Target, bacterial [ribosomal protein bS18]-alanine N-acetyltransferase: MTMDDVPQIAALEKMCFTMPWSEGLFAAELENNNSYFLTVRLMDKLIGYAGFWLIIDEVHIVSLAVHPEFRRQKIGGMLVTSMLDMAKQKGALRATLEVRETNVPANLLYEKFGFRCVALRKGYYSDTKEHAVIMWMDL

Starting minibinder: SPLAGVGRLPPPESRRELREQILALANAYKDLVLDGAPEEALREVERAAEEVFEAFGDAYAEELRPDFRQYVRLVRRHADRPGV

Modelled complex:
């Protein structure tokens, strides 16, 4: 992710999430050595992005988005593969994430990669009071 | 809970134990911020991490300290946005 990507990332974020990150928050990620974002483009169109935070040897996946018109499991899976490969290159040994319990496609995708549910956080998402599944995997 | 009693960890005796304790505190911090915990609880975790770094007290601990601080800054910046 570069500064030139930020406007398109923020636009895609608004299409995908009810509580989107601001453009300013994405710009701030570029200034932190513990934050990594990657993008997927079809020609000049940004069709997906993913981001994670690194602490010591743990990865915390913080964002994964696929453009609605391109929502096939392959693009989401490509982003997860690329994040985990980058995380391993940086010495990460474990990965974690939070996902809406009701987001069945995302839960199934993460389970396919080896993520397992270890906890449920009630009322985690302030907009809907939906629960979060907390998932972990070894890398 | 595997994170129960995180703020009561014994002093680390190895670099591996230091990393594990700091990671446990980082995860506890994230959980507290995302749960909307009061500032006092967040400060307690920050203080516990500082005590762990000081107890280990070598150059390795000094390299990890800023890594923990940067992570805390990331978590705090996104406090109003649960469930990334």
């Amino acid at each position: 992710m570069t500064m030139d990507d930020v406007p398109q990332i923020a636009a895609l974020e608004k299409m995908c999430f009810t509580m989107p990150w601001s453009e300013g928050l994405f710009a701030a990620e570029l200034e932190n050595n513990n934050s990594y974002f990657l993008t997927v483009r079809l020609m000049d169109k940004l069709i997906g992005y993913a981001g994670f935070w690194l602490i010591i040897d743990e990865v915390h996946i913080v964002s994964l988005a696929v453009h609605p018109e391109f929502r096939r499991q392959k693009i989401g899976g490509m982003l997860v593969t690329s994040m985990l490969d980058m995380a391993k290159q940086k010495g990460a040994l474990r990965a974690t994430l939070e996902v809406r319990e009701t987001n069945v496609p995302a839960n199934l995708l993460y389970e396919k990669f080896g993520f397992r549910c270890v906890a449920l956080r009630k009322g985690y998402y302030s907009d809907t009071k939906e629960h979060a599944v907390i998932m972990w995997m070894d890398l | 809970s595997p994170l129960a009693g995180v703020g009561r960890l014994p002093p680390p005796e190895s670099r591996r134990e230091l990393r594990e304790q700091i990671l446990a505190l980082a995860n506890a911090y994230k959980d507290l911020v995302l749960d909307g915990a009061p500032e006092e609880a967040l400060r307690e975790v920050e203080r516990a991490a500082e005590e762990v770094f000081e107890a280990f007290g070598d150059a390795y601990a000094e390299e990890l300290r800023p890594d923990f601080r940067q992570y805390v800054r990331l978590v705090r910046r996104h406090a109003d946005r649960p469930g990334v």

Every structure and binding outcome here comes from computation, not experiment.

## Variant 1: positions 30 and 74

If lysine 30 is mutated to arginine and leucine 74 to proline, the binder is predicted to bind far worse. In the starting design, the first template, Lys30 hydrogen-bonds to target His60 and forms a salt bridge with Glu98, while Leu74 rests against target Asn32, Asn34, Ser35 and Trp53. The variant cannot be placed reliably. Proline may disrupt the binder's helix 4, but either mutation could contribute.

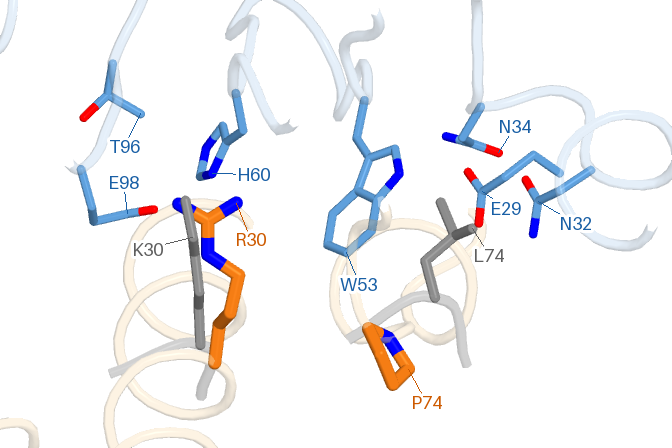
Leucine 74 to proline and lysine 30 to arginine, overlaid on the template's pose, with old side chains gray, new ones orange and target residues, including Trp53, His60 and Glu98, blue. These views use one predicted model apiece and draw its polar contacts as dashes; the discussion ignores those that don't recur across predictions.

## Variant 2: position 30

Lysine 30 to threonine is a large predicted loss for binding. No dependable binding arrangement emerges. Threonine is short and uncharged, so it probably cannot replace lysine's links to target His60 and Glu98.

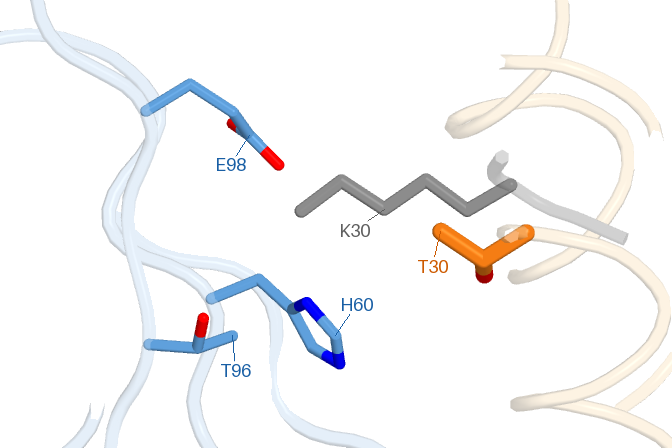
Lysine 30 to threonine, with target His60, Thr96 and Glu98.

## Variant 3: position 35

Computationally, the binder carrying aspartate 35 to tyrosine binds comparably to the template. On helix 2, Asp35 forms a salt bridge with target Arg121. Tyrosine instead lies against target Arg121 and Tyr124 and hydrogen-bonds to the Lys122 backbone. The exchange appears even, and Asp35 stays.

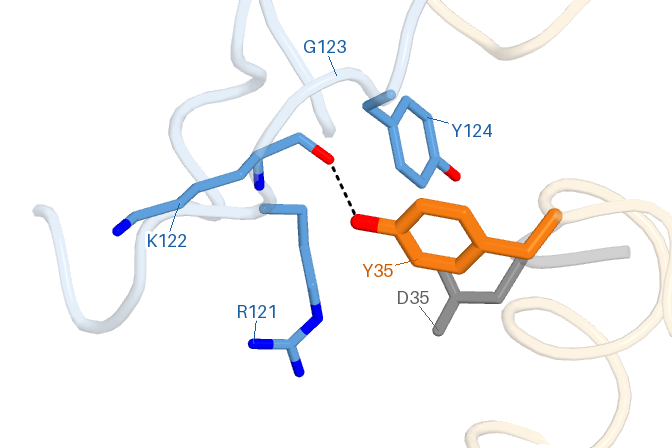
Aspartate 35 to tyrosine, with target Arg121, Lys122 and Tyr124.

## Variant 4: positions 23 and 84

If leucine 23 is mutated to serine and valine 84 to methionine, binding is expected to weaken. Leu23 covers target Ile55, Ile56 and Glu58, which serine only grazes. At the binder's tail, Met84 turns a faint touch on target Val62 into packing with Ile61, Val62, Ser63 and Tyr110. Lost hydrophobic cover at position 23 may outweigh this, though neither mutation is tested alone.

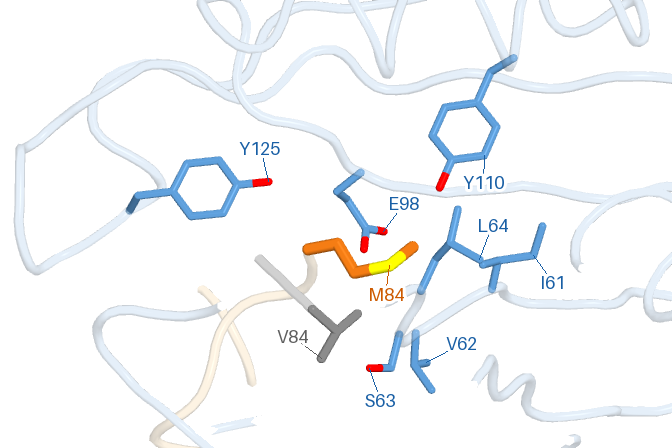
Valine 84 to methionine, with target Ile61, Val62, Ser63 and Tyr110.

## Variant 5: positions 23 and 74

Leucine 23 to phenylalanine with leucine 74 to tyrosine is a large modelled loss for binding. The leucines sit against the target around Ile55 and Trp53, respectively, whereas the variant finds no convincing placement. One or both rings may be too bulky.

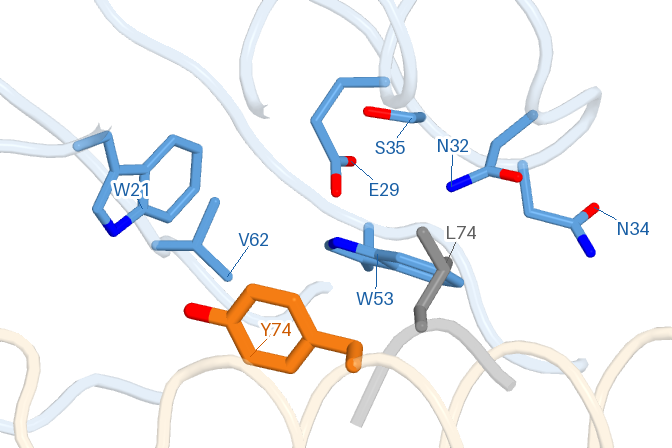
Leucine 74 to tyrosine, with target Asn32, Asn34 and Trp53.

## Variant 6: position 74

Computationally, the binder carrying leucine 74 to glutamine binds more favorably than the template. Gln74 keeps leucine's contact with target Asn32 and Trp53 and adds hydrogen bonds to Glu29 and Asn34. An amide, able to donate and accept such bonds, seems to suit this polar patch. Nearby, binder Gln70 gains hydrogen bonds while Asp67 loses its own. This variant becomes the template.

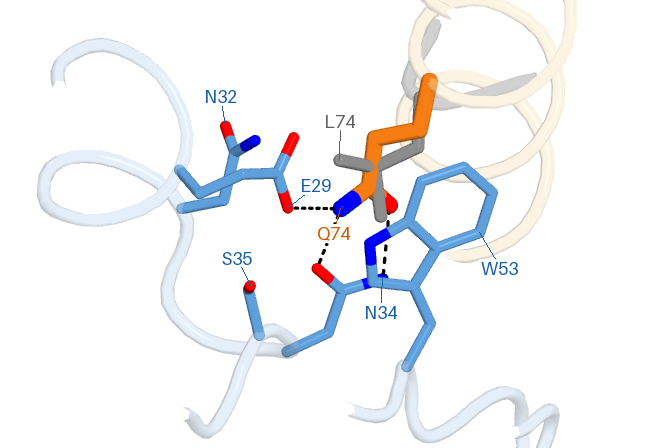
Leucine 74 to glutamine, with target Glu29, Asn34 and Trp53.

## Variant 7: position 30

If lysine 30 is mutated to threonine in the new template, predicted binding is again far worse, with no trustworthy pose. Gln74 apparently cannot compensate for losing lysine's bonds to target His60 and Glu98.

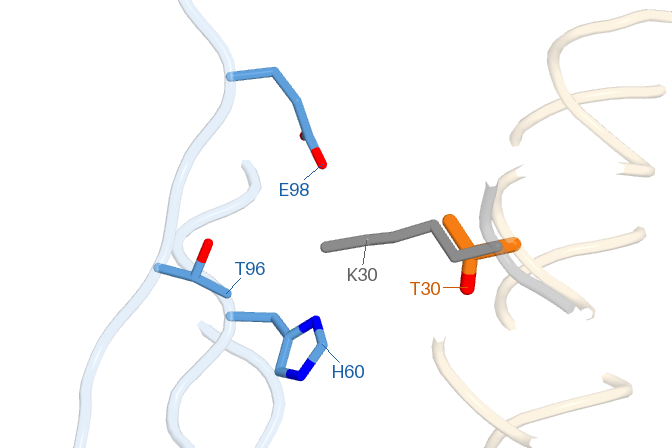
Lysine 30 to threonine, beside target His60, Thr96 and Glu98.

## Variant 8: position 30

Lysine 30 to histidine is a large computed loss for binding. His30 merely brushes target His60 and Glu98, losing both the hydrogen bond and the salt bridge. Shorter and mostly neutral, histidine probably lacks the reach and charge needed here.

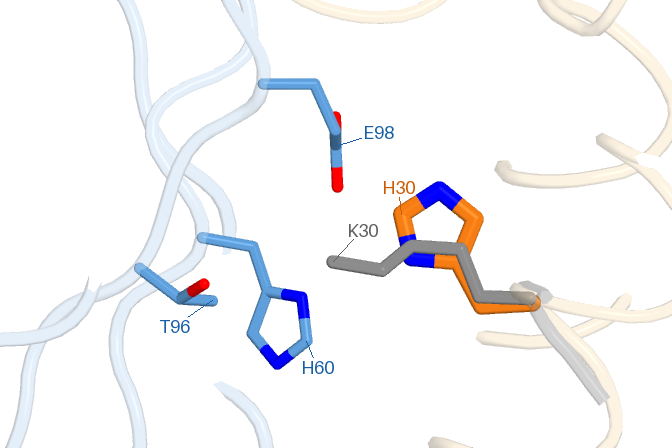
Lysine 30 to histidine, with target His60, Thr96 and Glu98.

## Variant 9: position 70

Computationally, the binder carrying glutamine 70 to histidine binds less favorably than the template. On helix 4, Gln70 hydrogen-bonds to target Asn33 and Asn34. His70 bonds to target Asn32 instead, and binder Gln74 loses its bond to target Asn34. The rigid ring may unsettle this neighboring interaction.

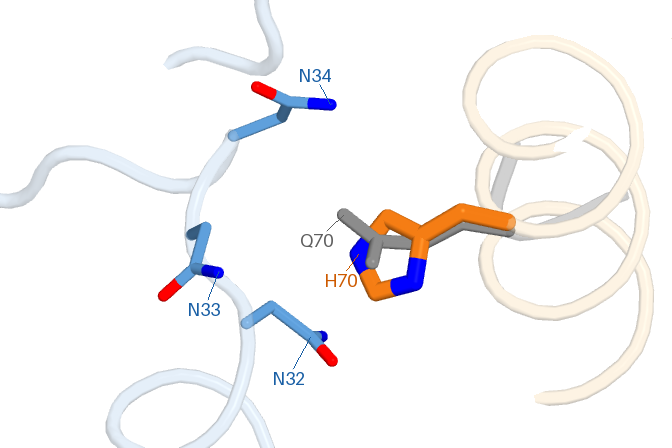
Glutamine 70 to histidine, with target Asn32, Asn33 and Asn34.

## Variant 10: position 71

If tyrosine 71 is mutated to phenylalanine, the binder is predicted to bind better. Either ring extends from helix 4 onto target Trp53, Ile55 and His60, but phenylalanine gives up a hydrogen bond to His60. Burying the hydroxyl may cost more than that bond repays, although the contacts alone do not explain the gain. Phe71 joins the template.

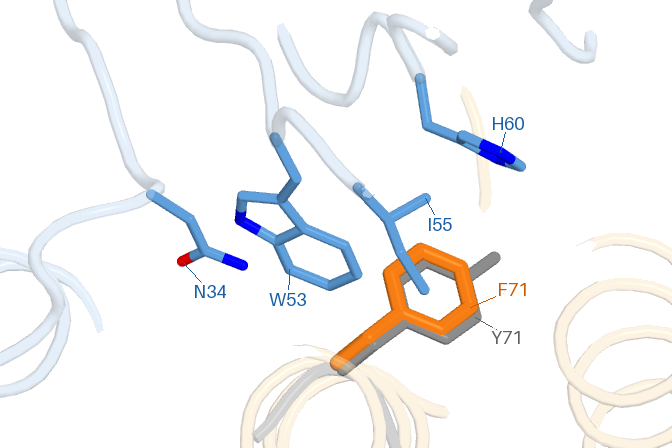
Tyrosine 71 to phenylalanine, with target Trp53, Ile55 and His60.

## Variant 11: positions 34 and 67

Leucine 34 to tyrosine with aspartate 67 to glutamine is a predicted gain for binding. Tyr34, like leucine, leans on target Tyr124, now ring against ring. Asp67 only skims target Ile55, whereas the longer, neutral Gln67 meets target Ile56 and hydrogen-bonds to its backbone. Either mutation could be responsible, and both are carried forward.

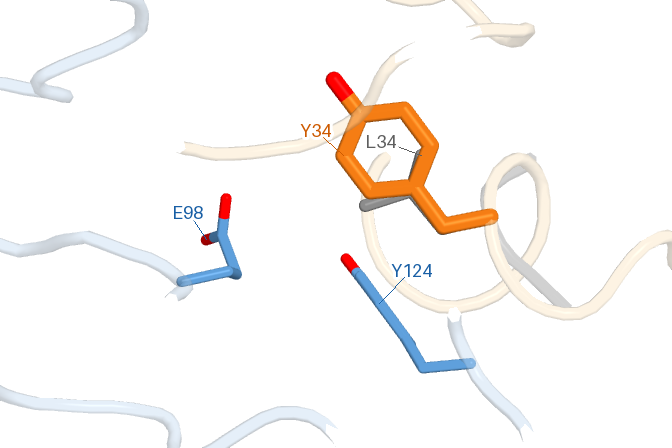
Leucine 34 to tyrosine, with target Glu98 and Tyr124.

## Variant 12: position 31

Computationally, the binder carrying aspartate 31 to leucine binds much like the template. This helix 2 position trades its salt bridge with target Arg121 for broader packing across Glu98, Arg121 and Tyr124. There is no clear advantage, so Asp31 remains.

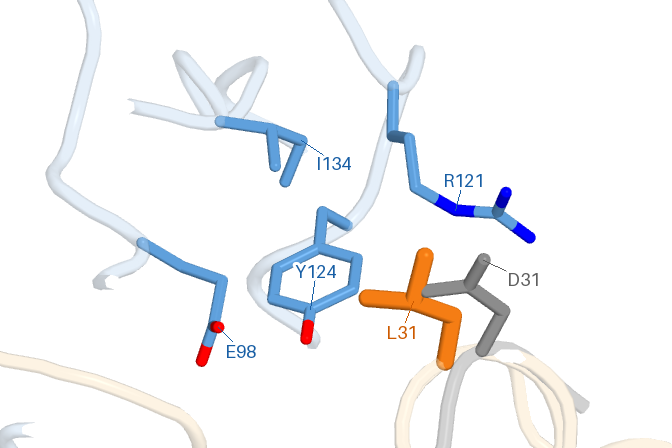
Aspartate 31 to leucine, with target Glu98, Arg121 and Tyr124.

## Variant 13: position 71

If phenylalanine 71 is mutated to isoleucine, binding is expected to be far worse. Ile71 still meets target Ile55 but loses Trp53 and His60, and binder Gln67 and Gln70 lose hydrogen bonds. Hydrophobicity alone seems insufficient: spanning this patch probably takes a broad ring.

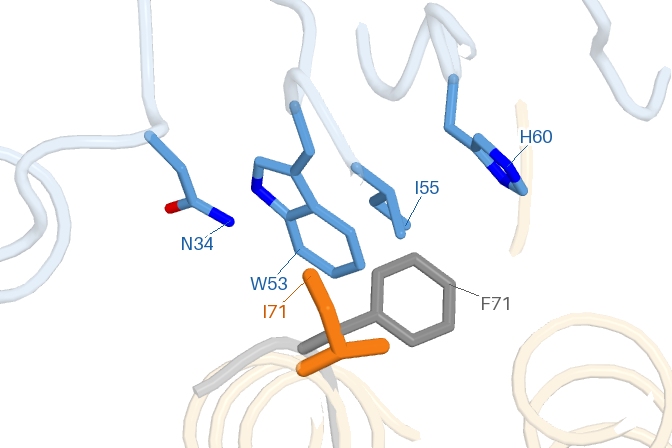
Phenylalanine 71 to isoleucine, with target Trp53, Ile55 and His60.

## Variant 14: position 26

Alanine 26 to isoleucine is a modelled loss for binding. Ala26, on helix 2, hardly reaches target Ile55. Isoleucine makes fuller contact, but binder Gln70 loses its hydrogen bond to target Asn32. The branched side chain may crowd the interface and shift the fit.

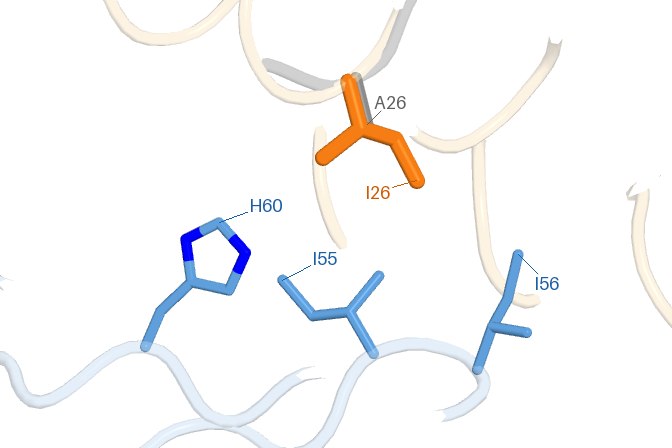
Alanine 26 to isoleucine, with target Ile55, Ile56 and His60.

## Variant 15: positions 30 and 80

Computationally, the binder carrying lysine 30 to arginine and aspartate 80 to glutamate binds less favorably than the template. Arg30 preserves the bonds to target His60 and Glu98. In the binder's tail, Glu80 loses aspartate's faint contact with target Met19 and Ser126, and Arg81 lets go of target Phe17, Met19 and the Val62 backbone. That loosening may explain the result, but cannot be assigned to either mutation.

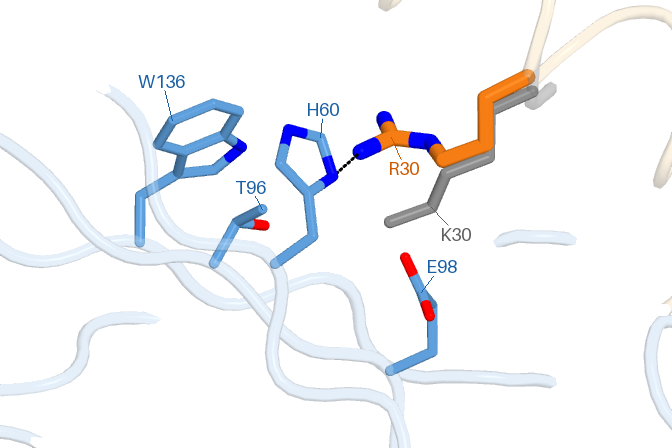
Lysine 30 to arginine, with target His60, Glu98 and Trp136.

## Variant 16: position 70

If glutamine 70 is mutated to leucine, the binder is predicted to bind about equally well. In this template Gln70 hydrogen-bonds to target Asn32. Leucine simply rests against Asn32 and Asn34, suggesting that the bond is dispensable. The template keeps Gln70.

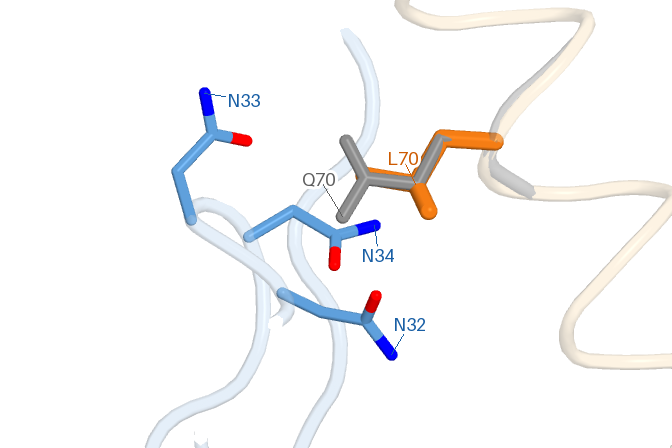
Glutamine 70 to leucine, with target Asn32, Asn33 and Asn34.

## Variant 17: position 31

Aspartate 31 to alanine is predicted to be binding-neutral. Alanine loses the salt bridge and most contact with target Arg121. Together with the leucine variant, this suggests the bridge adds little, perhaps because binder Asp35 also pairs with that arginine. The template is unchanged.

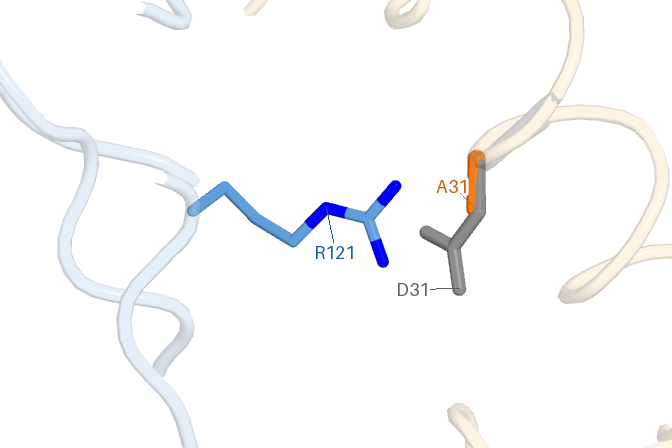
Aspartate 31 to alanine, with target Arg121.

## Variant 18: position 77

Computationally, the binder carrying arginine 77 to serine binds comparably to the template. Near the end of helix 4, Arg77 lies against target Leu25, which serine scarcely reaches, while binder Val84 gains contact with target Val99. The arginine's packing appears minor or easily offset. The mutation is not kept.

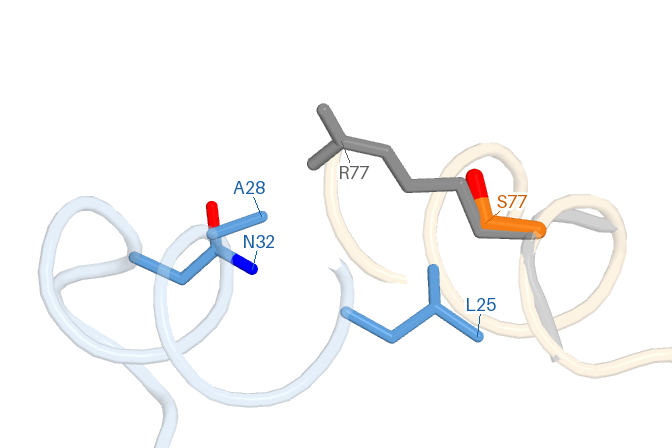
Arginine 77 to serine, with target Leu25, Ala28 and Asn32.

## Variant 19: position 70

If glutamine 70 is mutated to valine, binding is expected to stay about the same. Valine keeps contact with target Asn32 without the hydrogen bond, again suggesting that this position need not be polar. Gln70 stays.

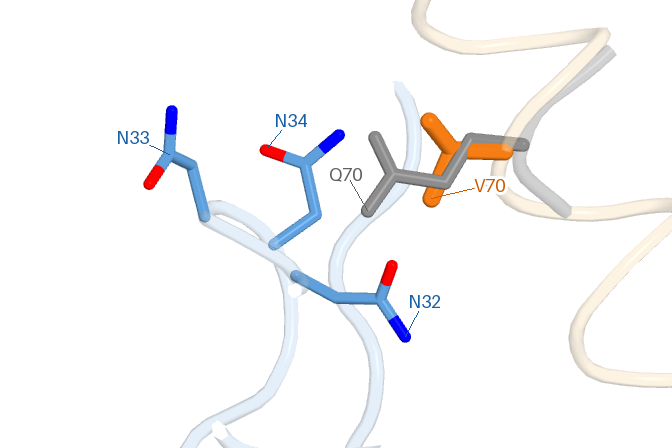
Glutamine 70 to valine, with target Asn32, Asn33 and Asn34.

## What the target wants

The best design is variant 11, predicted to bind far better than the start. It carries leucine 34 to tyrosine, aspartate 67 to glutamine, tyrosine 71 to phenylalanine and leucine 74 to glutamine.

Final sequence: SPLAGVGRLPPPESRRELREQILALANAYKDLVYDGAPEEALREVERAAEEVFEAFGDAYAEELRPQFRQFVRQVRRHADRPGV

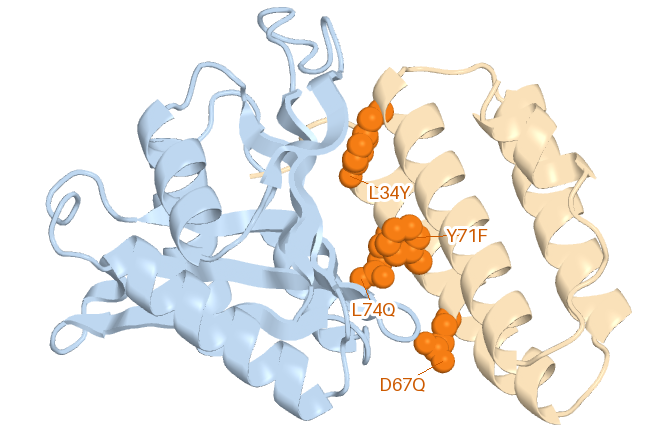
The final complex, with the target pale blue, the binder pale orange and side chains that differ from the start as orange spheres.

The predictions favor lysine at binder position 30, reaching target His60 and Glu98; phenylalanine at 71, spanning target Trp53, Ile55 and His60; and glutamine at 74, bonding to target Glu29 and Asn34. Binder Tyr34 and Gln67 are favored as a pair. Near target Ile55, they favor a small residue at 26 and leucine at 23, though the evidence for leucine comes only from double mutations.

In the final model, binder His78 packs against target Trp21 and Trp53, Arg81 pairs with target Glu13, and Val84 settles against target Val62 and Tyr110, but none is tested alone. Binder positions 31, 35 and 77 tolerate the replacements tried, and 70 accepts leucine or valine.

The predictions disfavor threonine or histidine at 30, isoleucine at 26 or 71, and histidine at 70. Arginine at 30 and proline or tyrosine at 74 also warrant caution, though each appears only alongside another mutation.